# Nanobody substitutions against urease subunit beta

The target is urease subunit beta from the Pseudomonas syringae group.

Target sequence: MVTVHQPIRPGKLPLTVMPTPGEILSPDSDIQLNSGRPTATLRAINTGDRPVQIGSHYHFFEVNKALDFPRETAFGMHLDIPAGTAVRFEPGELREVQLVQFGGTGDIHGFSGLTNGNLHDPACKQTALERARAQHFKGA

Starting nanobody, numbered sequentially: QLQLVESGGGLVQAGGSLRLSCTASGSVYLMGWFRQGPGKEREFVAVIDWSSGTPYYVDSVKGRFTISRDNAKNTLYLQMNSLKSEDTAVYYCAAFDRQYRQYRYWGKGTRVTVSS

Predicted structure:
């Protein structure tokens, strides 16, 4: 008796299997394809004298105060990189980064303590900006 | 390997001005100035994105220093105005290496001394 393993098809992942029309209905069908979360691209520079490392799901608005970038743009967002990975900024290093809005309820608590609220609340954002400015977070 | 040649340092009175220059031997991406004061660690001063010309400064020099570049001469400049004794340092031209993600190319440095 001969057992033959069939090769795995490289590159022929789920996108090559098209459902018949009507099998992928409106988002009301309980399939959440949320490719539309707000994104942003910005450039940040580490103006400090020590490296700064930022994890994939850290609230980018609250990153080290020595990072200089349009901080308001990053409110409610984190790095658009694989979960559990990080980006490192050497002193004086300028990097372009991609950000994506936090999913889920939008509740943001902890980090540098600037937010502690919901990202969809305009009053929360305004308060967070005021805190960032008072504590001299660059680009706030 | 990329070579950086600095010039323009010297002795100047507080409130005075100096202009530093740094010529690069090849293509650059992110290039700028660091300085090291007596007994201190080397610190970031200013950097310019070579392609766009966009400058970035440490807060202590904003409004007093202007970084610029001349593409035709492949030369970086630092115009230093309203100099303070705290600006006394050896100033180093540096260029960032994208592959290694660090400042790998350094000039020999040029001394700036600001007297009272």
């Amino acid at each position: 008796m001969v057992t033959v393993h069939q090769p795995i098809r490289p590159g022929k992942l789920p996108l090559t299997v098209m459902p018949t029309p009507g099998e992928i209905l409106s988002p009301d069908s309980d399939i959440q394809l949320n490719s539309g979360r707000p994104t942003a691209t910005l450039r940040a520079i580490n103006t400090g004298d020590r490296p700064v490392q930022i994890g994939s799901h850290y609230h980018f608005f609250e990153v080290n105060k020595a990072l200089d970038f349009p901080r308001e743009t990053a409110f409610g967002m984190h790095l658009d990189i694989p979960a559990g990975t990080a980006v490192r900024f050497e002193p004086g290093e300028l990097r372009e980064v991609q950000l994506v809005q936090f999913g889920g309820t939008g509740d943001i608590h902890g980090f540098s303590g600037l937010t502690n609220g919901n990202l969809h609340d305009p009053a929360c954002k305004q308060t967070a900006l005021e805190r960032a400015r008072a504590q001299h977070f660059k680009g706030a | 390997q990329l070579q950086l040649v600095e010039s323009g340092g010297g002795l100047v009175q507080a409130g005075g001005s100096l202009r530093l220059s740094c010529t690069a031997s090849g293509s650059v991406y992110l290039m700028g100035w660091f300085r090291q004061g007596p007994g201190k660690e080397r610190e970031f001063v200013a950097v310019i994105d070579w392609s766009s010309g966009t400058p970035y400064y440490v807060d202590s020099v904003k409004g007093r220093f202007t970084i610029s570049r001349d593409n035709a001469k492949n030369t970086l400049y630092l115009q230093m105005n309203s100099l303070k004794s705290e600006d006394t340092a050896v100033y180093y031209c540096a260029a960032f290496d994208r592959q290694y993600r660090q400042y790998r190319y350094w000039g020999k440095g040029t001394r700036v001394t600001v007297s009272s």

All structures and outcomes here are model predictions, not experimental results.

## Trial 1: F96->R

In the starting design, the first parent, binder F96 rests against target E93. The predicted call on F96->R is greatly enhanced binding.

R96 hydrogen-bonds to the backbone of target L94, which phenylalanine cannot do, and this may settle the wider interface. Binder Y29 gains a hydrogen bond to target R43, while binder Y56 and R101 gain packing against target T47 and E93, respectively. This variant becomes the parent.

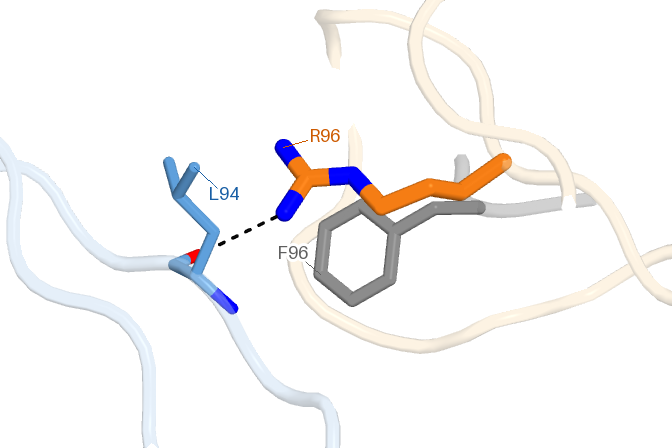
F96->R near target L94, with the old binder overlaid on the new pose, the old side chain gray, the new orange and target residues blue. Here and below, any dashes link polar atoms that lie close in one sampled model; the discussion ignores those that don't recur across predictions.

## Trial 2: L30->V

Binder L30 lies against target L94. The L30->V variant's predicted affinity is far lower than the parent's.

V30 still touches L94, and binder V47 now meets target I45, but binder Y56 loses target T47. The shorter, beta-branched valine may keep its contact only by shifting the binder.

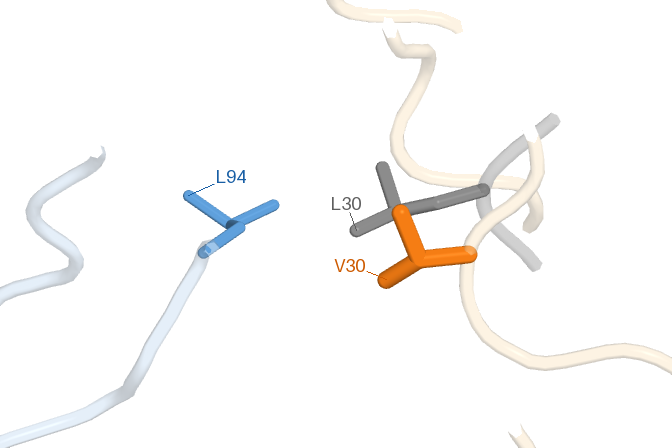
L30->V beside target L94.

## Trial 3: Y56->M

Binder Y56 covers target I45, T47 and D68. For binding, Y56->M is predicted to be very harmful.

The variant has no reliable modelled placement, so its contacts are unknown. A flexible methionine probably cannot replace the broad, rigid face of tyrosine.

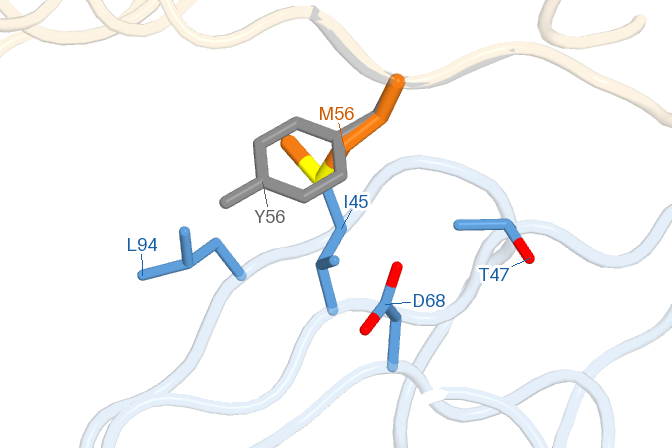
Y56->M overlaid on the parent's pose, with target I45, T47 and D68.

## Trial 4: Y56->T

Threonine replaces the same tyrosine over target I45, T47 and D68. Swapped into the parent, it severely impairs computed binding.

No trustworthy pose emerges. Threonine keeps a hydroxyl, but holds it close to the backbone and is likely too short to span this patch.

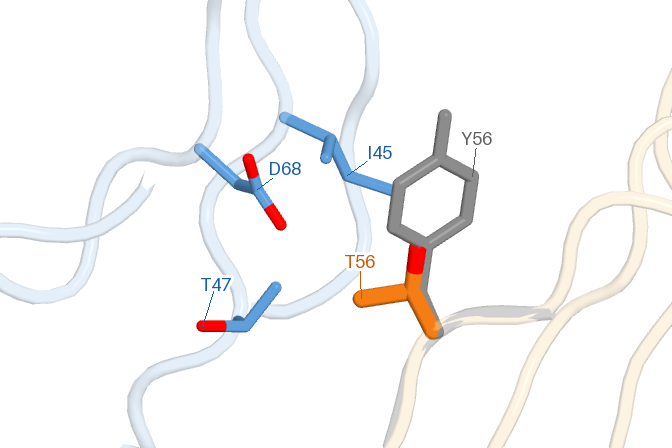
Y56->T overlaid on the parent's pose, near target I45, T47 and D68.

## Trial 5: R96->W

Binder R96 hydrogen-bonds to the backbone of target L94. The prediction for R96->W is sharply reduced binding.

W96 leans on target E93, as the original phenylalanine does, and the backbone bond disappears. Binder Y56 loses target T47, and binder R101 loses its packing against target E93 and R95. Aromatic bulk appears a poor substitute for that hydrogen bond.

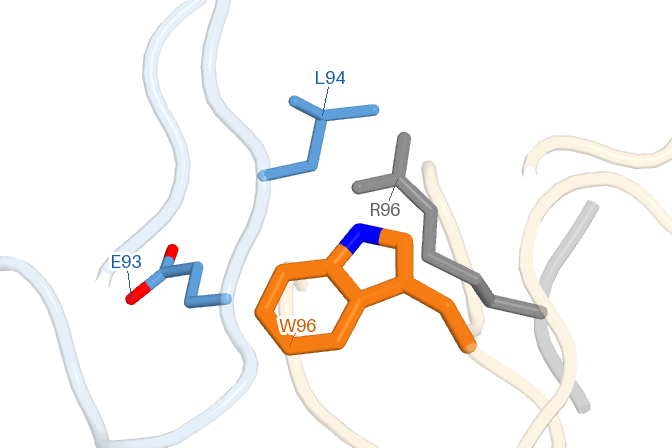
R96->W with target E93 and L94.

## Trial 6: Y103->H

Binder Y103 sits against target G92 and hydrogen-bonds to its backbone. With Y103->H, modelled affinity falls far below the parent's.

The binder's position becomes uncertain. Glycine leaves its backbone accessible, and the smaller histidine may be unable to both cover it and reach it with a hydrogen bond.

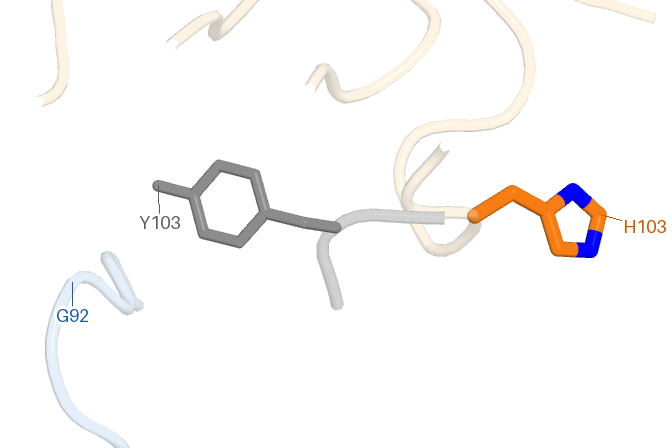
Y103->H overlaid on the parent's pose, beside target G92.

## Trial 7: Y103->W

Tryptophan takes the place of the tyrosine bonded to target G92. This substitution is expected to do major harm to binding.

The model settles on no dependable arrangement. Since a larger ring fares poorly too, the shape of tyrosine and the placement of its hydroxyl probably matter more than aromatic character alone.

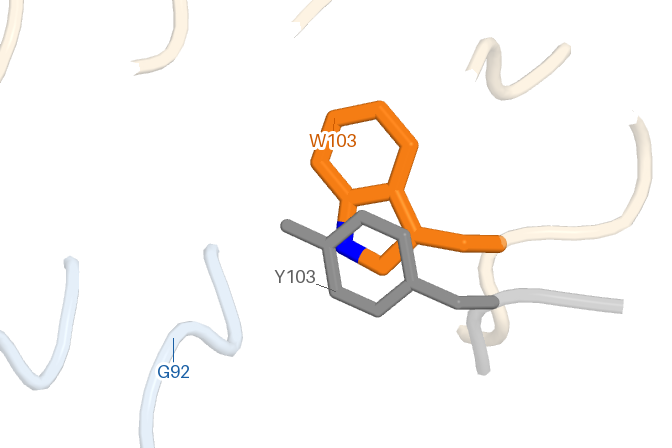
Y103->W beside target G92.

## Trial 8: D49->E

Binder D49 forms a salt bridge with target R43. Introduced into the parent, D49->E weakens predicted binding.

E49 keeps the bridge, while binder R101 loses its packing against target E93. The extra methylene may nudge the binder out of position, suggesting that length matters as well as charge.

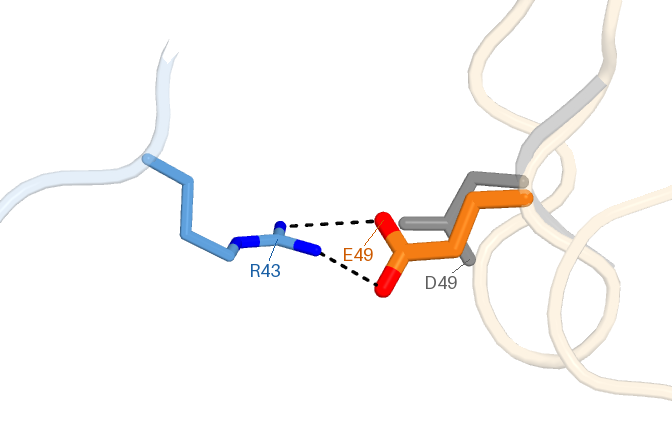
D49->E with target R43.

## Trial 9: Y56->N

Asparagine replaces binder Y56, which contacts target I45, T47 and D68. The computed verdict is much weaker binding.

The complex is too uncertain to assign contacts. A small polar amide presumably offers little to the hydrocarbon side chain of target I45.

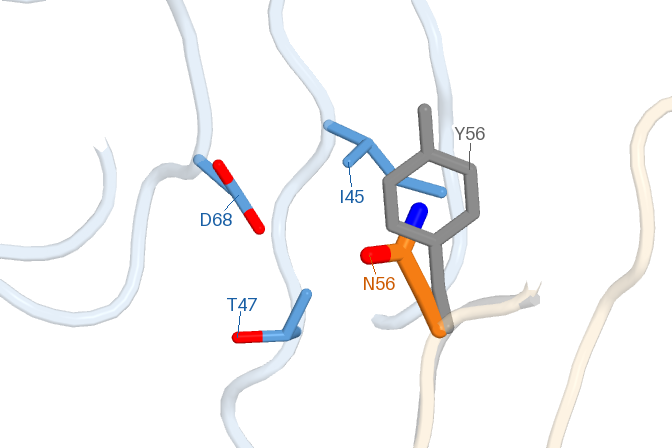
Y56->N overlaid on the parent's pose, with target I45, T47 and D68.

## Trial 10: Y29->W

Binder Y29 hydrogen-bonds to target R43. The Y29->W variant's expected affinity is much lower than the parent's.

Its docking is unresolved. The tyrosine hydroxyl can accept a hydrogen bond from arginine, whereas the indole NH is a donor. That difference, or the added bulk, may explain the loss.

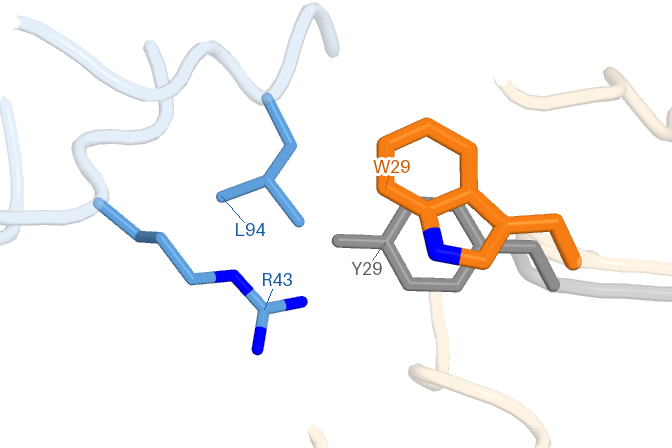
Y29->W with target R43 and L94.

## Trial 11: R96->K

Lysine replaces the arginine that bonds to the backbone of target L94. For predicted binding, R96->K is harmful.

K96 only grazes L94, without the hydrogen bond. Positive charge alone seems insufficient, and arginine's longer reach and guanidinium donors likely make the difference.

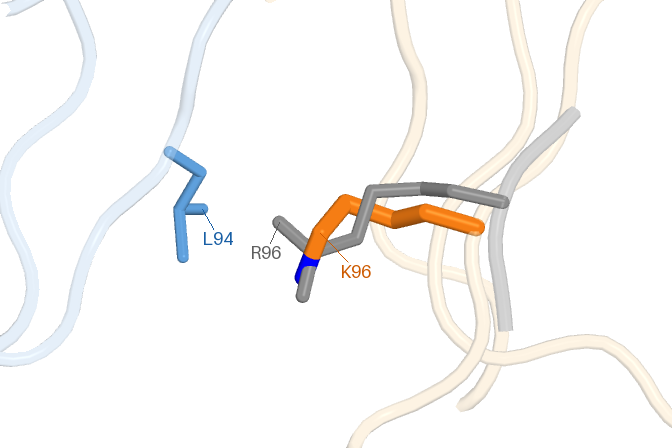
R96->K beside target L94.

## Trial 12: Y56->I

Isoleucine stands in for the tyrosine lying across target I45, T47 and D68. In the parent, this change strongly impairs modelled binding.

No credible placement results. Isoleucine is hydrophobic, but its short, branched shape probably cannot cover the same surface.

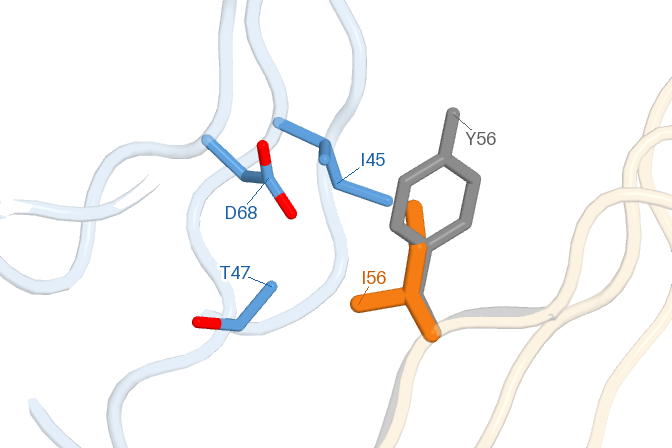
Y56->I overlaid on the parent's pose, near target I45, T47 and D68.

## Trial 13: Y56->F

Y56->F removes only the hydroxyl from the side chain touching target I45, T47 and D68. The predicted call is a large drop in binding.

F56 retains I45 but loses T47 and D68, and binder Y29 no longer hydrogen-bonds to target R43. The ring seems enough to preserve a pose, while the hydroxyl may supply the reach needed to seat it fully.

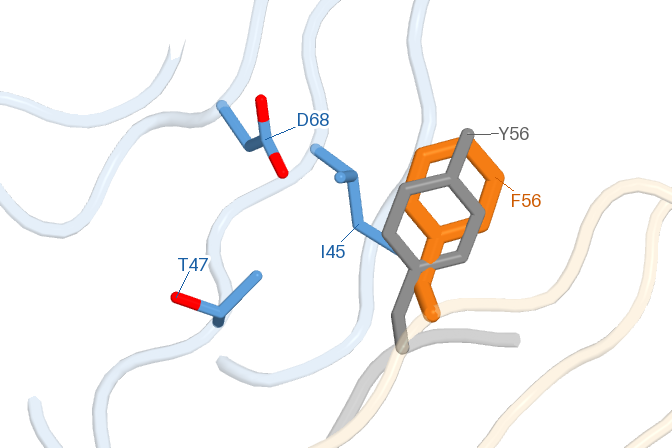
Y56->F with target I45, T47 and D68.

## Trial 14: Y103->K

Binder Y103 both covers target G92 and bonds to its backbone. With Y103->K, computed affinity is far below the parent's.

The model cannot place this variant with confidence. Lysine can donate hydrogen bonds, but its flexible, charged chain likely cannot mimic a hydroxyl held on a flat ring.

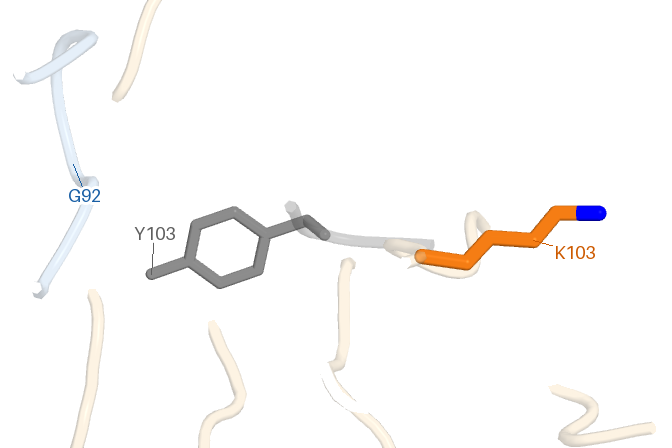
Y103->K overlaid on the parent's pose, beside target G92.

## Trial 15: Y56->L

Leucine replaces binder Y56 opposite target I45, T47 and D68. The substitution is predicted to be highly damaging to binding.

The binding geometry is again unreliable. Leucine lacks both ring and hydroxyl, consistent with this patch needing the whole tyrosine.

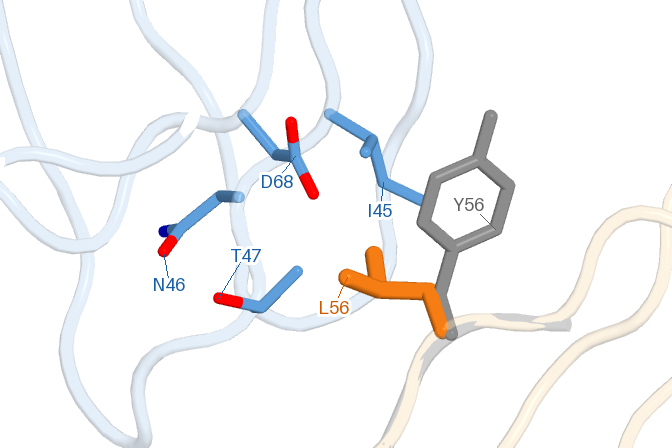
Y56->L overlaid on the parent's pose, with target I45, N46, T47 and D68.

## Trial 16: R101->Y

The parent still carries only F96->R. Its R101 presses against target E93 and R95, forming a salt bridge with the former while sitting near the positive charge of the latter. Swapped in, R101->Y greatly boosts predicted binding.

Y101 keeps the packing against E93 and R95, and binder Y103 gains contact with target E93. The neutral ring probably relieves repulsion from R95, which together with the added packing seems to outweigh the lost salt bridge. The substitution is kept.

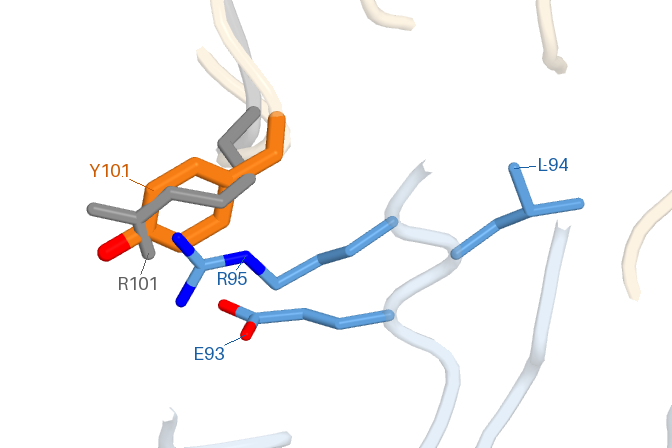
R101->Y with target E93, L94 and R95.

## F96->R + R101->Y

The best design overall carries F96->R + R101->Y. It is predicted to bind far better than the start, with a confidently modelled interface.

Final sequence: QLQLVESGGGLVQAGGSLRLSCTASGSVYLMGWFRQGPGKEREFVAVIDWSSGTPYYVDSVKGRFTISRDNAKNTLYLQMNSLKSEDTAVYYCAARDRQYYQYRYWGKGTRVTVSS

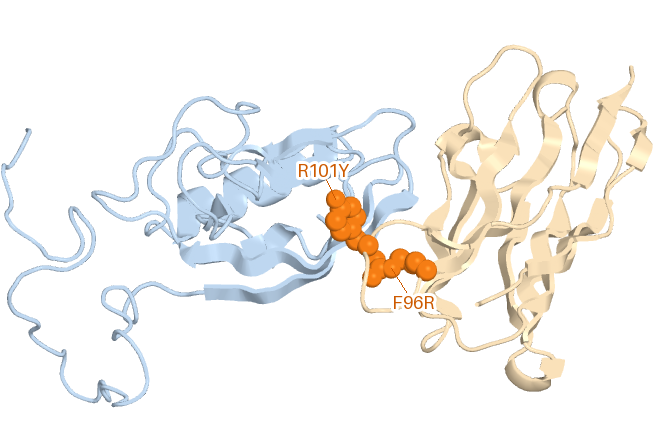
The final complex, with the target pale blue, the binder pale orange and the side chains of F96->R + R101->Y as orange spheres.

## What the predictions favor

Along target G92 to R95, the predictions favor backbone hydrogen bonds backed by close packing. That means arginine at binder position 96 to reach the backbone of target L94, tyrosine at 103 against target G92, and tyrosine at 101 across the oppositely charged target E93 and R95. Leucine at binder position 30 adds hydrophobic contact with target L94.

Along target R43 to T47, they favor binder Y56 over target I45 and T47, with the hydroxyl of binder Y29 and the short acidic side chain of binder D49 engaging target R43. Binder F44 also contacts target T47, P91 and G92, and binder D59 forms a salt bridge with target K138, though neither position is tested.

The predictions argue against replacing binder Y29, Y56 or Y103, placing an aromatic residue at 96, or leaving arginine at 101 beside target R95. Even the conservative L30->V, D49->E, Y56->F and R96->K lower predicted affinity, so this site appears to need the exact reach and shape of a side chain as well as its chemical class.